Target, UPF0260 protein EAZ99_13495 from Alphaproteobacteria: MVDHTRFWLTKPMEDMTEAEWESLCDGCGKCCTFTLENDDTGDLFRTRVACRLFDSAACGCSDYANRFATVPTCIRLTPATVPTLDFLPVSCAYRLVAAGCDLPDWHHLVSGDRETIHREGWSVRHQTISEAQLEEDGTDPEDYITRWRRPPLPPKPPRRTRAALKRPREKGI

Starting nanobody, numbered sequentially along its chain: EVQLVESGGGVVQPGGSLRLSCVASRIRFRFFIKAWYRQTPGNQRDWLATIIHGGGTQYADSVKGRFTVSRDNAKNTVYLQMNSLRPEDTALYYCRDESRNYWGQGTLVTVSS

Computed backbone of the complex, before any changes:
Amino acid sequence: MVDHTRFWLTKPMEDMTEAEWESLCDGCGKCCTFTLENDDTGDLFRTRVACRLFDSAACGCSDYANRFATVPTCIRLTPATVPTLDFLPVSCAYRLVAAGCDLPDWHHLVSGDRETIHREGWSVRHQTISEAQLEEDGTDPEDYITRWRRPPLPPKPPRRTRAALKRPREKGI
Amino acid sequence: EVQLVESGGGVVQPGGSLRLSCVASRIRFRFFIKAWYRQTPGNQRDWLATIIHGGGTQYADSVKGRFTVSRDNAKNTVYLQMNSLRPEDTALYYCRDESRNYWGQGTLVTVSS
């Protein structure tokens, strides 16, 4: 699936193959956790509560191909929508690539190892409770507000933000 | 407890428009996802549209291009603008604070000549 070219530095997101697009996901699991919004300020508060399809041990969706049949409100990530999705963690590969950043050293496309993110503690693996469990227990998501550890971010990409003579000029990135 | 109140339903001719409103009661925290659903008698509720914090939206194919969801955070209100209404849009319409298992009374939309 993943070739060793650094396609995320050279391809516009809209030109990526499905395999390339899907490979960007670092497997952090954070976008499958629920986020609360303060009614007065609009500030976001992360929780340990995860979508009913989320497998906490695998740190991934248990039925990715058919997820919309079960969870129609699941959020689709597309090149057009990613820049507008402010709930994505600042370390999300889709957010980083949309901003012209490289991927961090712990990302599997850089490290070659899909376990690095989990071993270093940057994912939600084994740290979530299913929304189905909350329903069964009668507890509220406010009881599960948390602060996920913030991983090291990649260096600024000065060459990526400049127009290259061989590449289209980036707008609004 | 979260309480969401739908309003703006009514009787309209085919091709007409309505704007539904969803007002949340005063709450300290809410989910960042809000959604609209509709239901006809004897059927399950159908998802129509989602709006998330920051204004991102998603639509069911049956309403895409005709319905627009929006939010006004200052009024704690989510809207559903329904244009080019058809008789098959006749239903009870609900808004929902996604992932809370709440359903309000809904607001009835009837599209008939």
């Amino acid at each position: 699936m993943v070739d060793h070219t650094r396609f995320w530095l050279t391809k516009p997101m809209e030109d990526m193959t499905e395999a390339e697009w899907e490979s960007l996901c670092d497997g952090c699991g954070k976008c499958c956790t629920f986020t609360l919004e303060n009614d007065d300020t609009g500030d976001l508060f992360r929780t340990r509560v995860a979508c009913r399809l989320f497998d906490s041990a695998a740190c991934g969706c248990s039925d990715y191909a058919n997820r919309f049949a079960t969870v129609p409100t699941c959020i689709r990530l597309t090149p057009a929508t990613v820049p507008t999705l402010d709930f994505l963690p600042v370390s999300c590969a889709y957010r980083l690539v949309a901003a012209g950043c490289d991927l961090p050293d712990w990302h599997h496309l850089v490290s070659g190892d899909r376990e690095t993110i989990h071993r270093e503690g940057w994912s939600v693996r084994h740290q979530t409770i299913s929304e189905a469990q909350l329903e069964e227990d009668g507890t509220d998501p406010e009881d599960y507000i948390t602060r996920w550890r913030r991983p090291p971010l990649p260096p600024k990409p000065p060459r990526r933000t400049r127009a290259a003579l061989k590449r289209p000029r980036e707008k609004g990135i | 407890e979260v309480q969401l109140v739908e309003s703006g339903g009514g009787v309209v001719q085919p091709g007409g428009s309505l704007r539904l409103s969803c007002v949340a009661s005063r709450i300290r925290f809410r989910f960042f996802i809000k959604a609209w659903y509709r239901q006809t008698p004897g059927n399950q509720r159908d998802w129509l549209a989602t709006i998330i914090h920051g204004g991102g939206t998603q639509y069911a194919d049956s309403v895409k291009g005709r319905f627009t969801v929006s939010r006004d955070n200052a009024k704690n209100t989510v809207y559903l603008q329904m244009n080019s209404l058809r008789p098959e849009d006749t239903a009870l319409y609900y808004c929902r604070d996604e992932s809370r298992n709440y359903w309000g009374q809904g607001t009835l939309v009837t599209v008939s000549s």

The site centred on a target strand and its flanking residues, F34 to D39, along which the binder's CDR1 paired through backbone hydrogen bonds. CDR2 met the target's I75, L85 and F87 and the acidic E37 and D86, while CDR3 reached T73 and E142. All structures and binding changes described here were computed predictions, not measurements.

In the first round, the predicted effect of H53R on binding was unfavorable. The CDR2 histidine had rested against the target's E37 and L44 and hydrogen-bonded to D86. Arginine added salt bridges to both acids and a hydrogen bond to the G42 backbone, but binder F32 lost its backbone bond to target T35. The disturbed strand pairing may have outweighed the charge match. The edit was dropped.

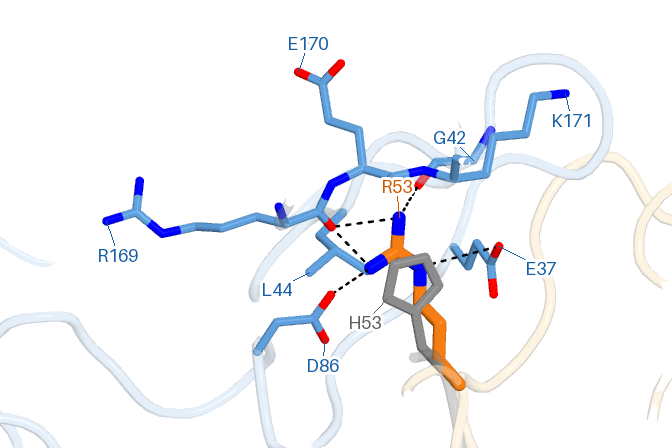
H53R beside target E37, G42, L44 and D86, with the old side chain gray, the new one orange and target residues blue. Throughout, dashed lines are the polar contacts of just the one model drawn; the text counts only contacts that most of the models share.

When the binder took on F29Y, its modelled engagement with the target was enhanced. Both rings at this CDR1 position lay against the target's L36, F45, E142 and I145. A hydroxyl could suit a partly polar pocket, but it formed no identified hydrogen bond, and a few contacts elsewhere were lost, so the contacts did not explain the gain. This became the best design so far.

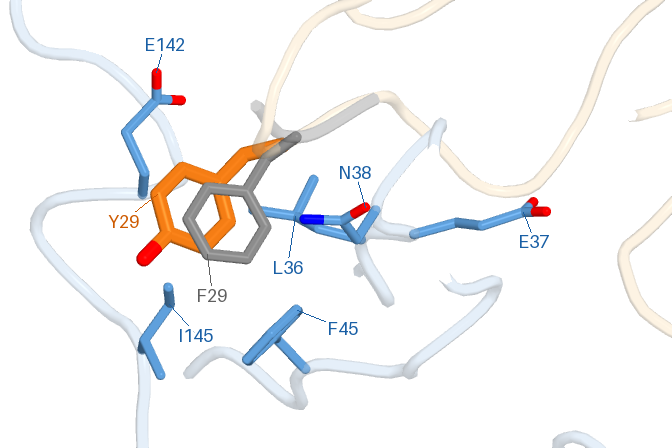
F29Y among target L36, F45, E142 and I145.

For H53R on the Y29 background, predicted binding was weakened relative to the best design so far. Here histidine already bonded to the target's G42 backbone as well as D86. Arginine again formed salt bridges with E37 and D86 but gave up contact with L44, suggesting that the compact ring fitted this spot better. H53 was retained.

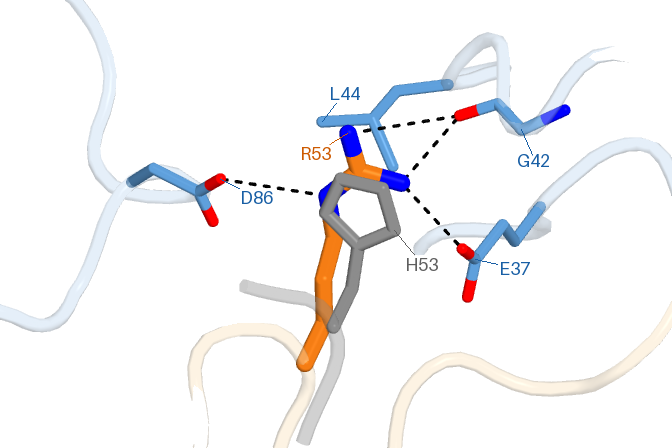
H53R near target E37, G42, L44 and D86.

Once Y29F+F31S+H53R was in the sequence, computed affinity was lower. F29 kept the pocket contacts and added target N38, S31 gave up the ring contact with target F34, and R53 bridged the same two acids. Binder R26 and I27 lost hydrogen bonds to target D39, while R28 regained one. Both Y29F and H53R went against earlier single-edit results, so the loss could not be assigned to F31S. The set was discarded.

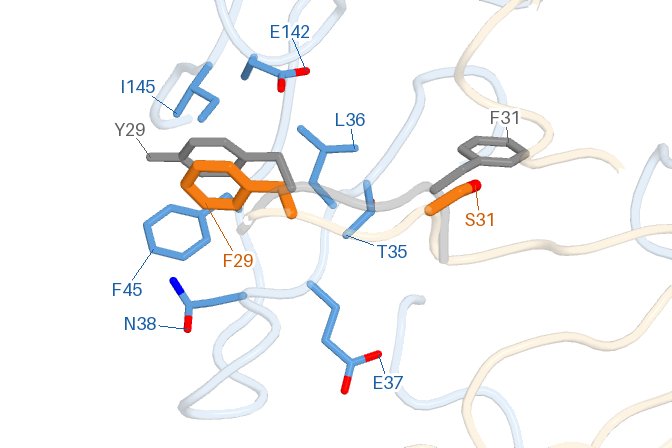
Y29F and F31S with target T35, L36, F45, E142 and I145.

R100Y had an unfavorable effect on predicted binding. In this background the CDR3 arginine only grazed the target's P141 and E142, whereas tyrosine lay against D140 and P141 and hydrogen-bonded to E142. However, the edit removed a positive charge near two acids, and binder R26 lost its bonds to target D39 and D40. Either change might have offset the closer fit, and R100 stayed.

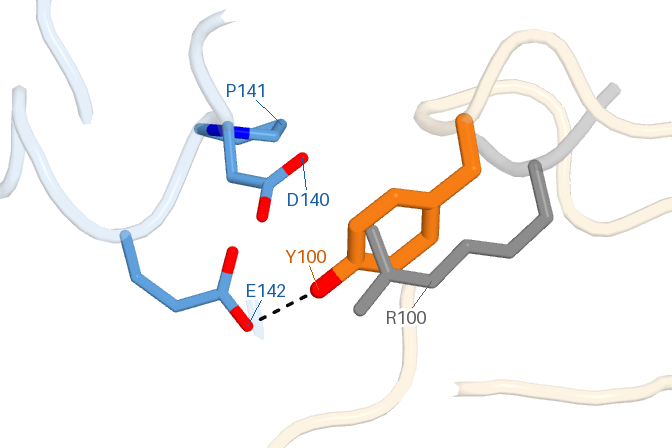
R100Y beside target D140, P141 and E142.

With F31S+F32V+G56V, engagement with the target was expected to be enhanced. S31 left target F34 and only brushed T35 and L36. V32, whose branched side chain suits a strand, kept the backbone bond to T35 and the contacts with T35 and F87. In CDR2, G56 had scarcely reached target T84, but valine covered T81, T84 and L85, and binder I52 gained contact with I75 and L85. Filling this space was a plausible source of the gain, although no variant isolated it. All three edits were carried forward into the best design so far.

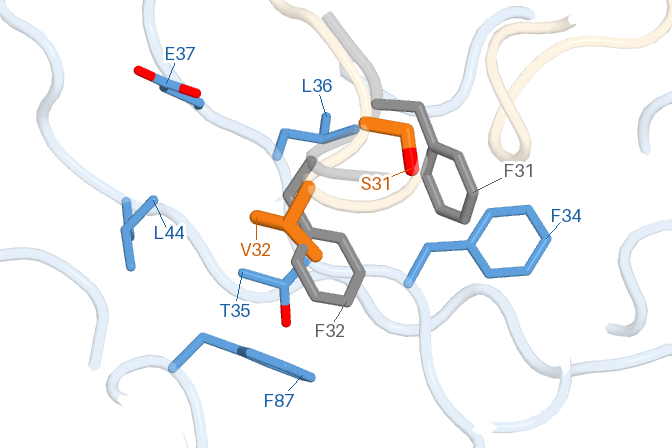
F32V and F31S near target F34, T35, L36 and F87.

The prediction for Y29F+V32F+S99A was weakened binding relative to that design. F29 touched the same residues as tyrosine, F32 added target F34 and I75, and A99 in CDR3 added P141 to its contact with F34. Elsewhere, binder I52 lost target L85, V56 lost T81, and R100 lost a salt bridge it had by then formed with D140. The larger ring at 32 may have displaced CDR2, but the edits were not separated, and none was kept.

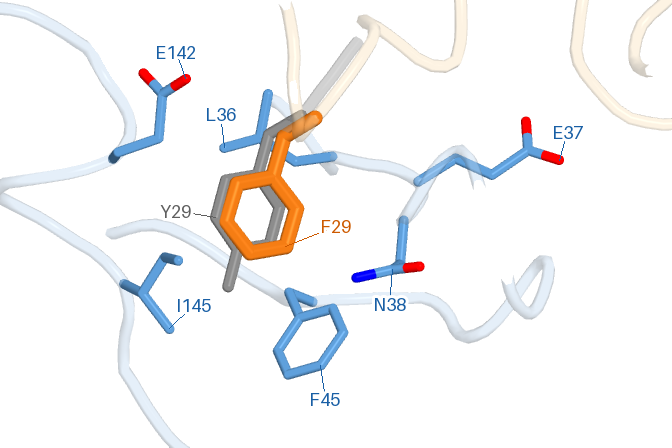
Y29F among target L36, N38, F45, E142 and I145.

With S31F+I52F+S99A in place, modelled affinity was lower. F31 reached the target's F34, L36 and P141, and A99 stayed against F34 as serine had. F52 retained I75 and F87 but lost L85, perhaps because a flat ring fitted that hydrophobic patch less well than isoleucine. Binder I33 also left target I75, E98 lost its hydrogen bond to T73, and R100 again lost its bridge to D140. These edits were dropped.

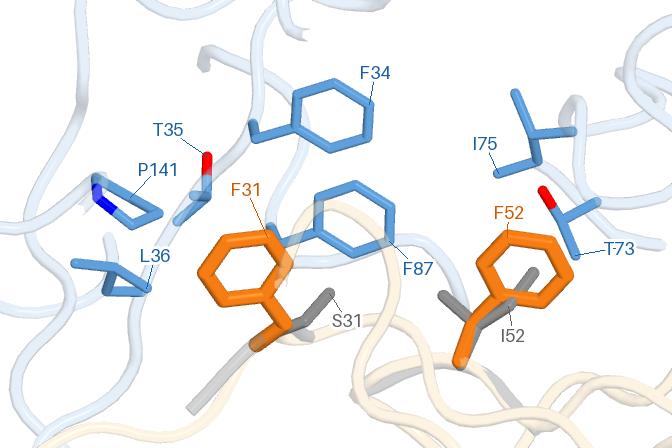
I52F and S31F with target F34, L36, I75, F87 and P141.

N101Y had essentially no predicted effect on binding. Asparagine and tyrosine at this CDR3 position both rested against target E135, so the larger side chain found no additional partner. N101 was retained.

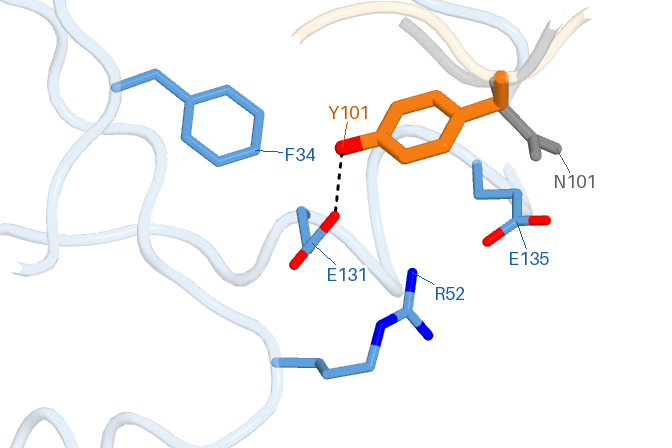
N101Y near target F34 and E135.

When the binder took on S31H, its engagement was predicted to be preserved. Histidine restored a ring contact with target F34 where serine had only skimmed the strand. Binder K34 gained a salt bridge to target E37, while Y29 lost I145. The changes may have balanced, and the edit was not adopted.

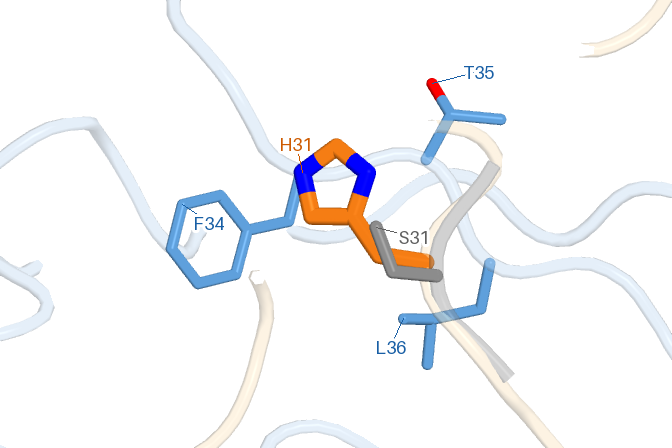
S31H beside target F34, T35 and L36.

For E98F, computed binding was about unchanged relative to the best design so far. The CDR3 glutamate had hydrogen-bonded to target T73, whereas phenylalanine made nonpolar contact with T73 and F34. Binder S99 lost F34, and framework R71 lost its salt bridge to target E37. This looked like an even exchange of polar bonds for packing, and E98 stayed.

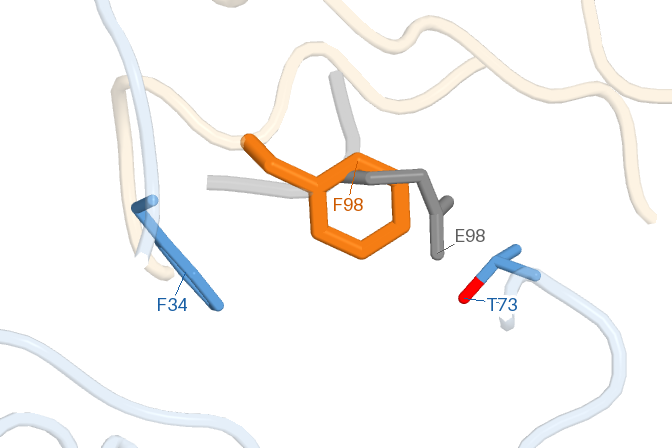
E98F against target F34 and T73.

Once I27M+Y29S+I33F was in the sequence, predicted affinity remained about the same. M27, like isoleucine, hardly reached target D39. S29 kept only L36 of the tyrosine's pocket, while F33 added target F87 to the I75 contact, and binder K34 bridged to target E37. These gains may have compensated for the vacated pocket, so the round did not establish that Y29 was dispensable on its own. The set was not carried forward.

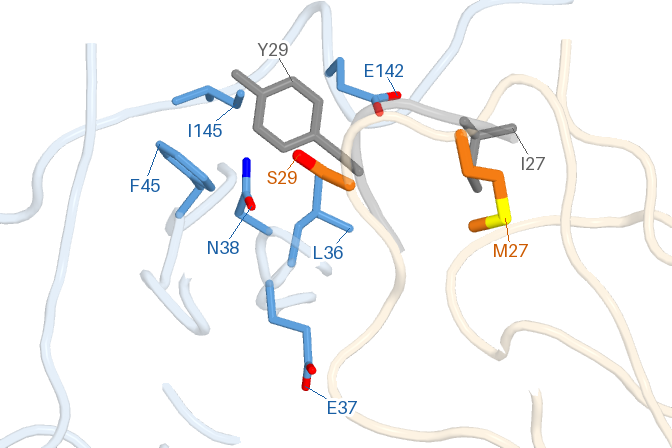
Y29S and I27M, shown with target L36, N38, F45, E142 and I145.

The modelled effect of R26K on binding was negligible. The CDR1 arginine had formed salt bridges with the target's D39 and D40, and lysine held no lasting contact. Those bridges apparently contributed little, as is common for ion pairs at the edge of an interface. R26 remained.

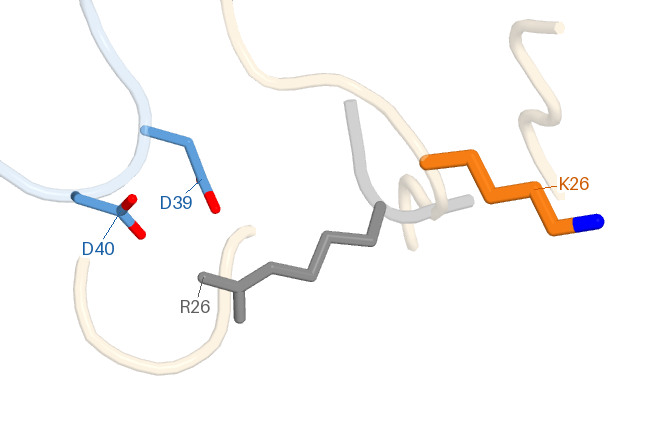
R26K near target D39 and D40.

With Y29F+V32I+H53R, engagement was expected to be preserved. F29 lost target N38, and I32 reproduced the valine's contacts. R53 bridged E37 and D86, bonded to the G42 backbone and lay against L44 and F87, while binder I52 lost target L85 and V56 lost T84. Arginine at 53 was thus tolerated in this combination, possibly helped by its contact with F87, but the edits offered no advantage and were left out.

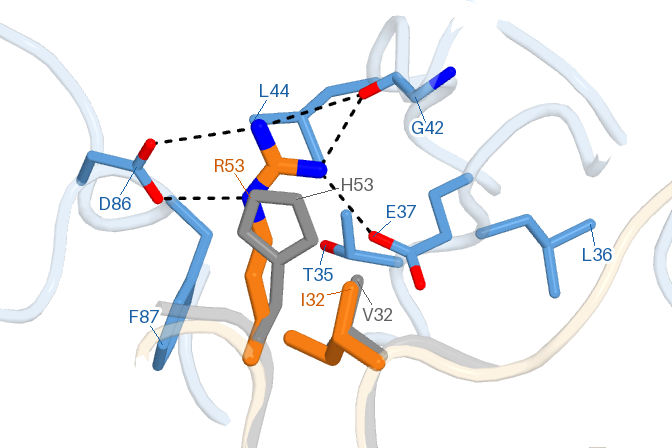
H53R and V32I with target T35, E37, L44, D86 and F87.

For I33E+V56I+S99K, binding was predicted to weaken relative to the best design so far. E33 largely withdrew from target I75, a hydrophobic partner poorly suited to a carboxylate. I56 kept T84 and L85 but lost T81, and K99 still touched F34. Binder V32 lost target F87, I52 lost L85, and R100 lost its bridge to D140. Poorer coverage of the hydrophobic patch was a plausible cause, though no single edit could be blamed. All were discarded.

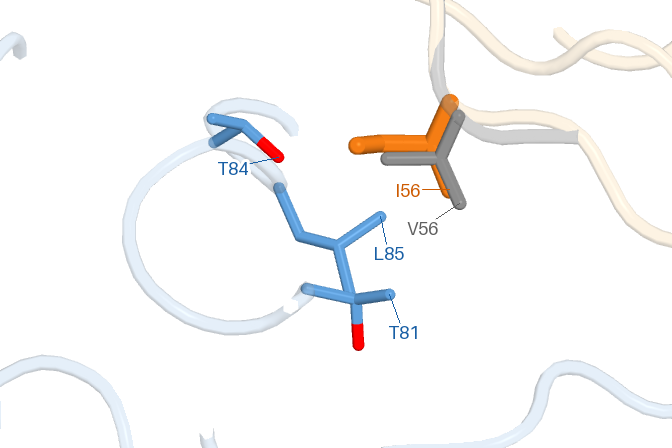
V56I beside target T81, T84 and L85.

With V32I alone, computed affinity was about unchanged. Isoleucine kept the backbone bond to target T35 and the contacts with T35 and F87, while binder R100 slipped off P141. The extra carbon found no new partner, and V32 was retained.

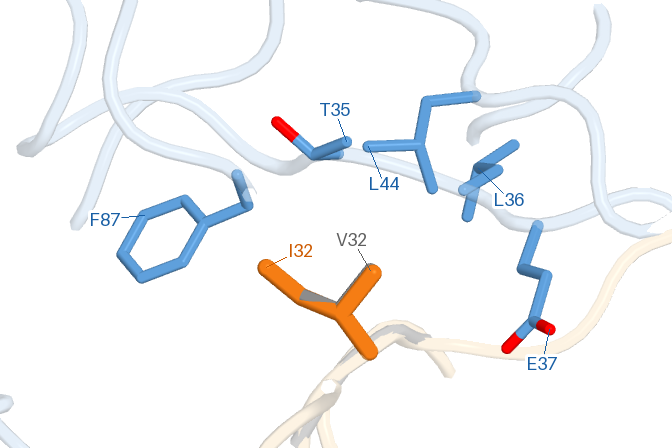
V32I near target T35, L36 and F87.

The best design overall carried F29Y+F31S+F32V+G56V. It was predicted to bind far better than the starting nanobody, with a confidently modelled interface.

Final sequence: EVQLVESGGGVVQPGGSLRLSCVASRIRYRSVIKAWYRQTPGNQRDWLATIIHGGVTQYADSVKGRFTVSRDNAKNTVYLQMNSLRPEDTALYYCRDESRNYWGQGTLVTVSS

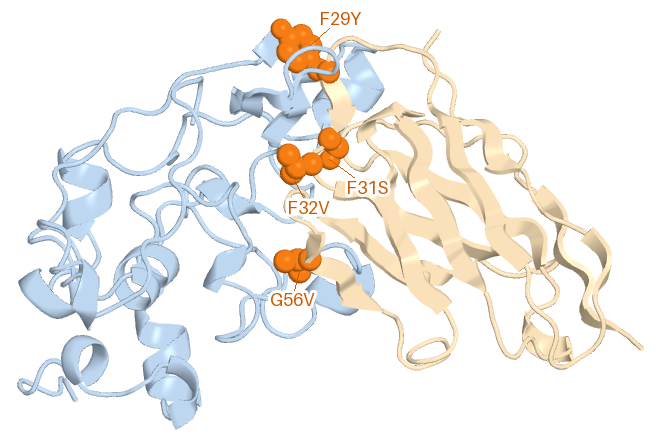
The final complex, with the target pale blue, the binder pale orange and side chains that differ from the start as orange spheres.

Taken together, the predictions favored a binder whose CDR1 backbone, at positions 28, 30 and 32, paired with the target's D39, E37 and T35. They favored tyrosine over phenylalanine at 29, against target L36, F45, E142 and I145, and accepted valine or isoleucine at 32 and serine or histidine at 31. The target surface formed by I75, T81, T84, L85 and F87 was best served by the branched hydrophobic binder residues I33, I52 and V56. Near the target's acids, the preferred residues were H53, facing E37 and D86, and R100, facing D140 and E142. Binder positions 26, 98 and 101 tolerated the substitutions tried.

The predictions argued against arginine at 53 or tyrosine at 100 as single edits. Less certainly, because they came in combinations, they disfavored a charge at 33, phenylalanine at 52, a return to phenylalanine at 32, and replacements of S99, each of which coincided with loss of the R100 bridge to target D140. Extra salt bridges or larger side chains did not by themselves predict tighter binding.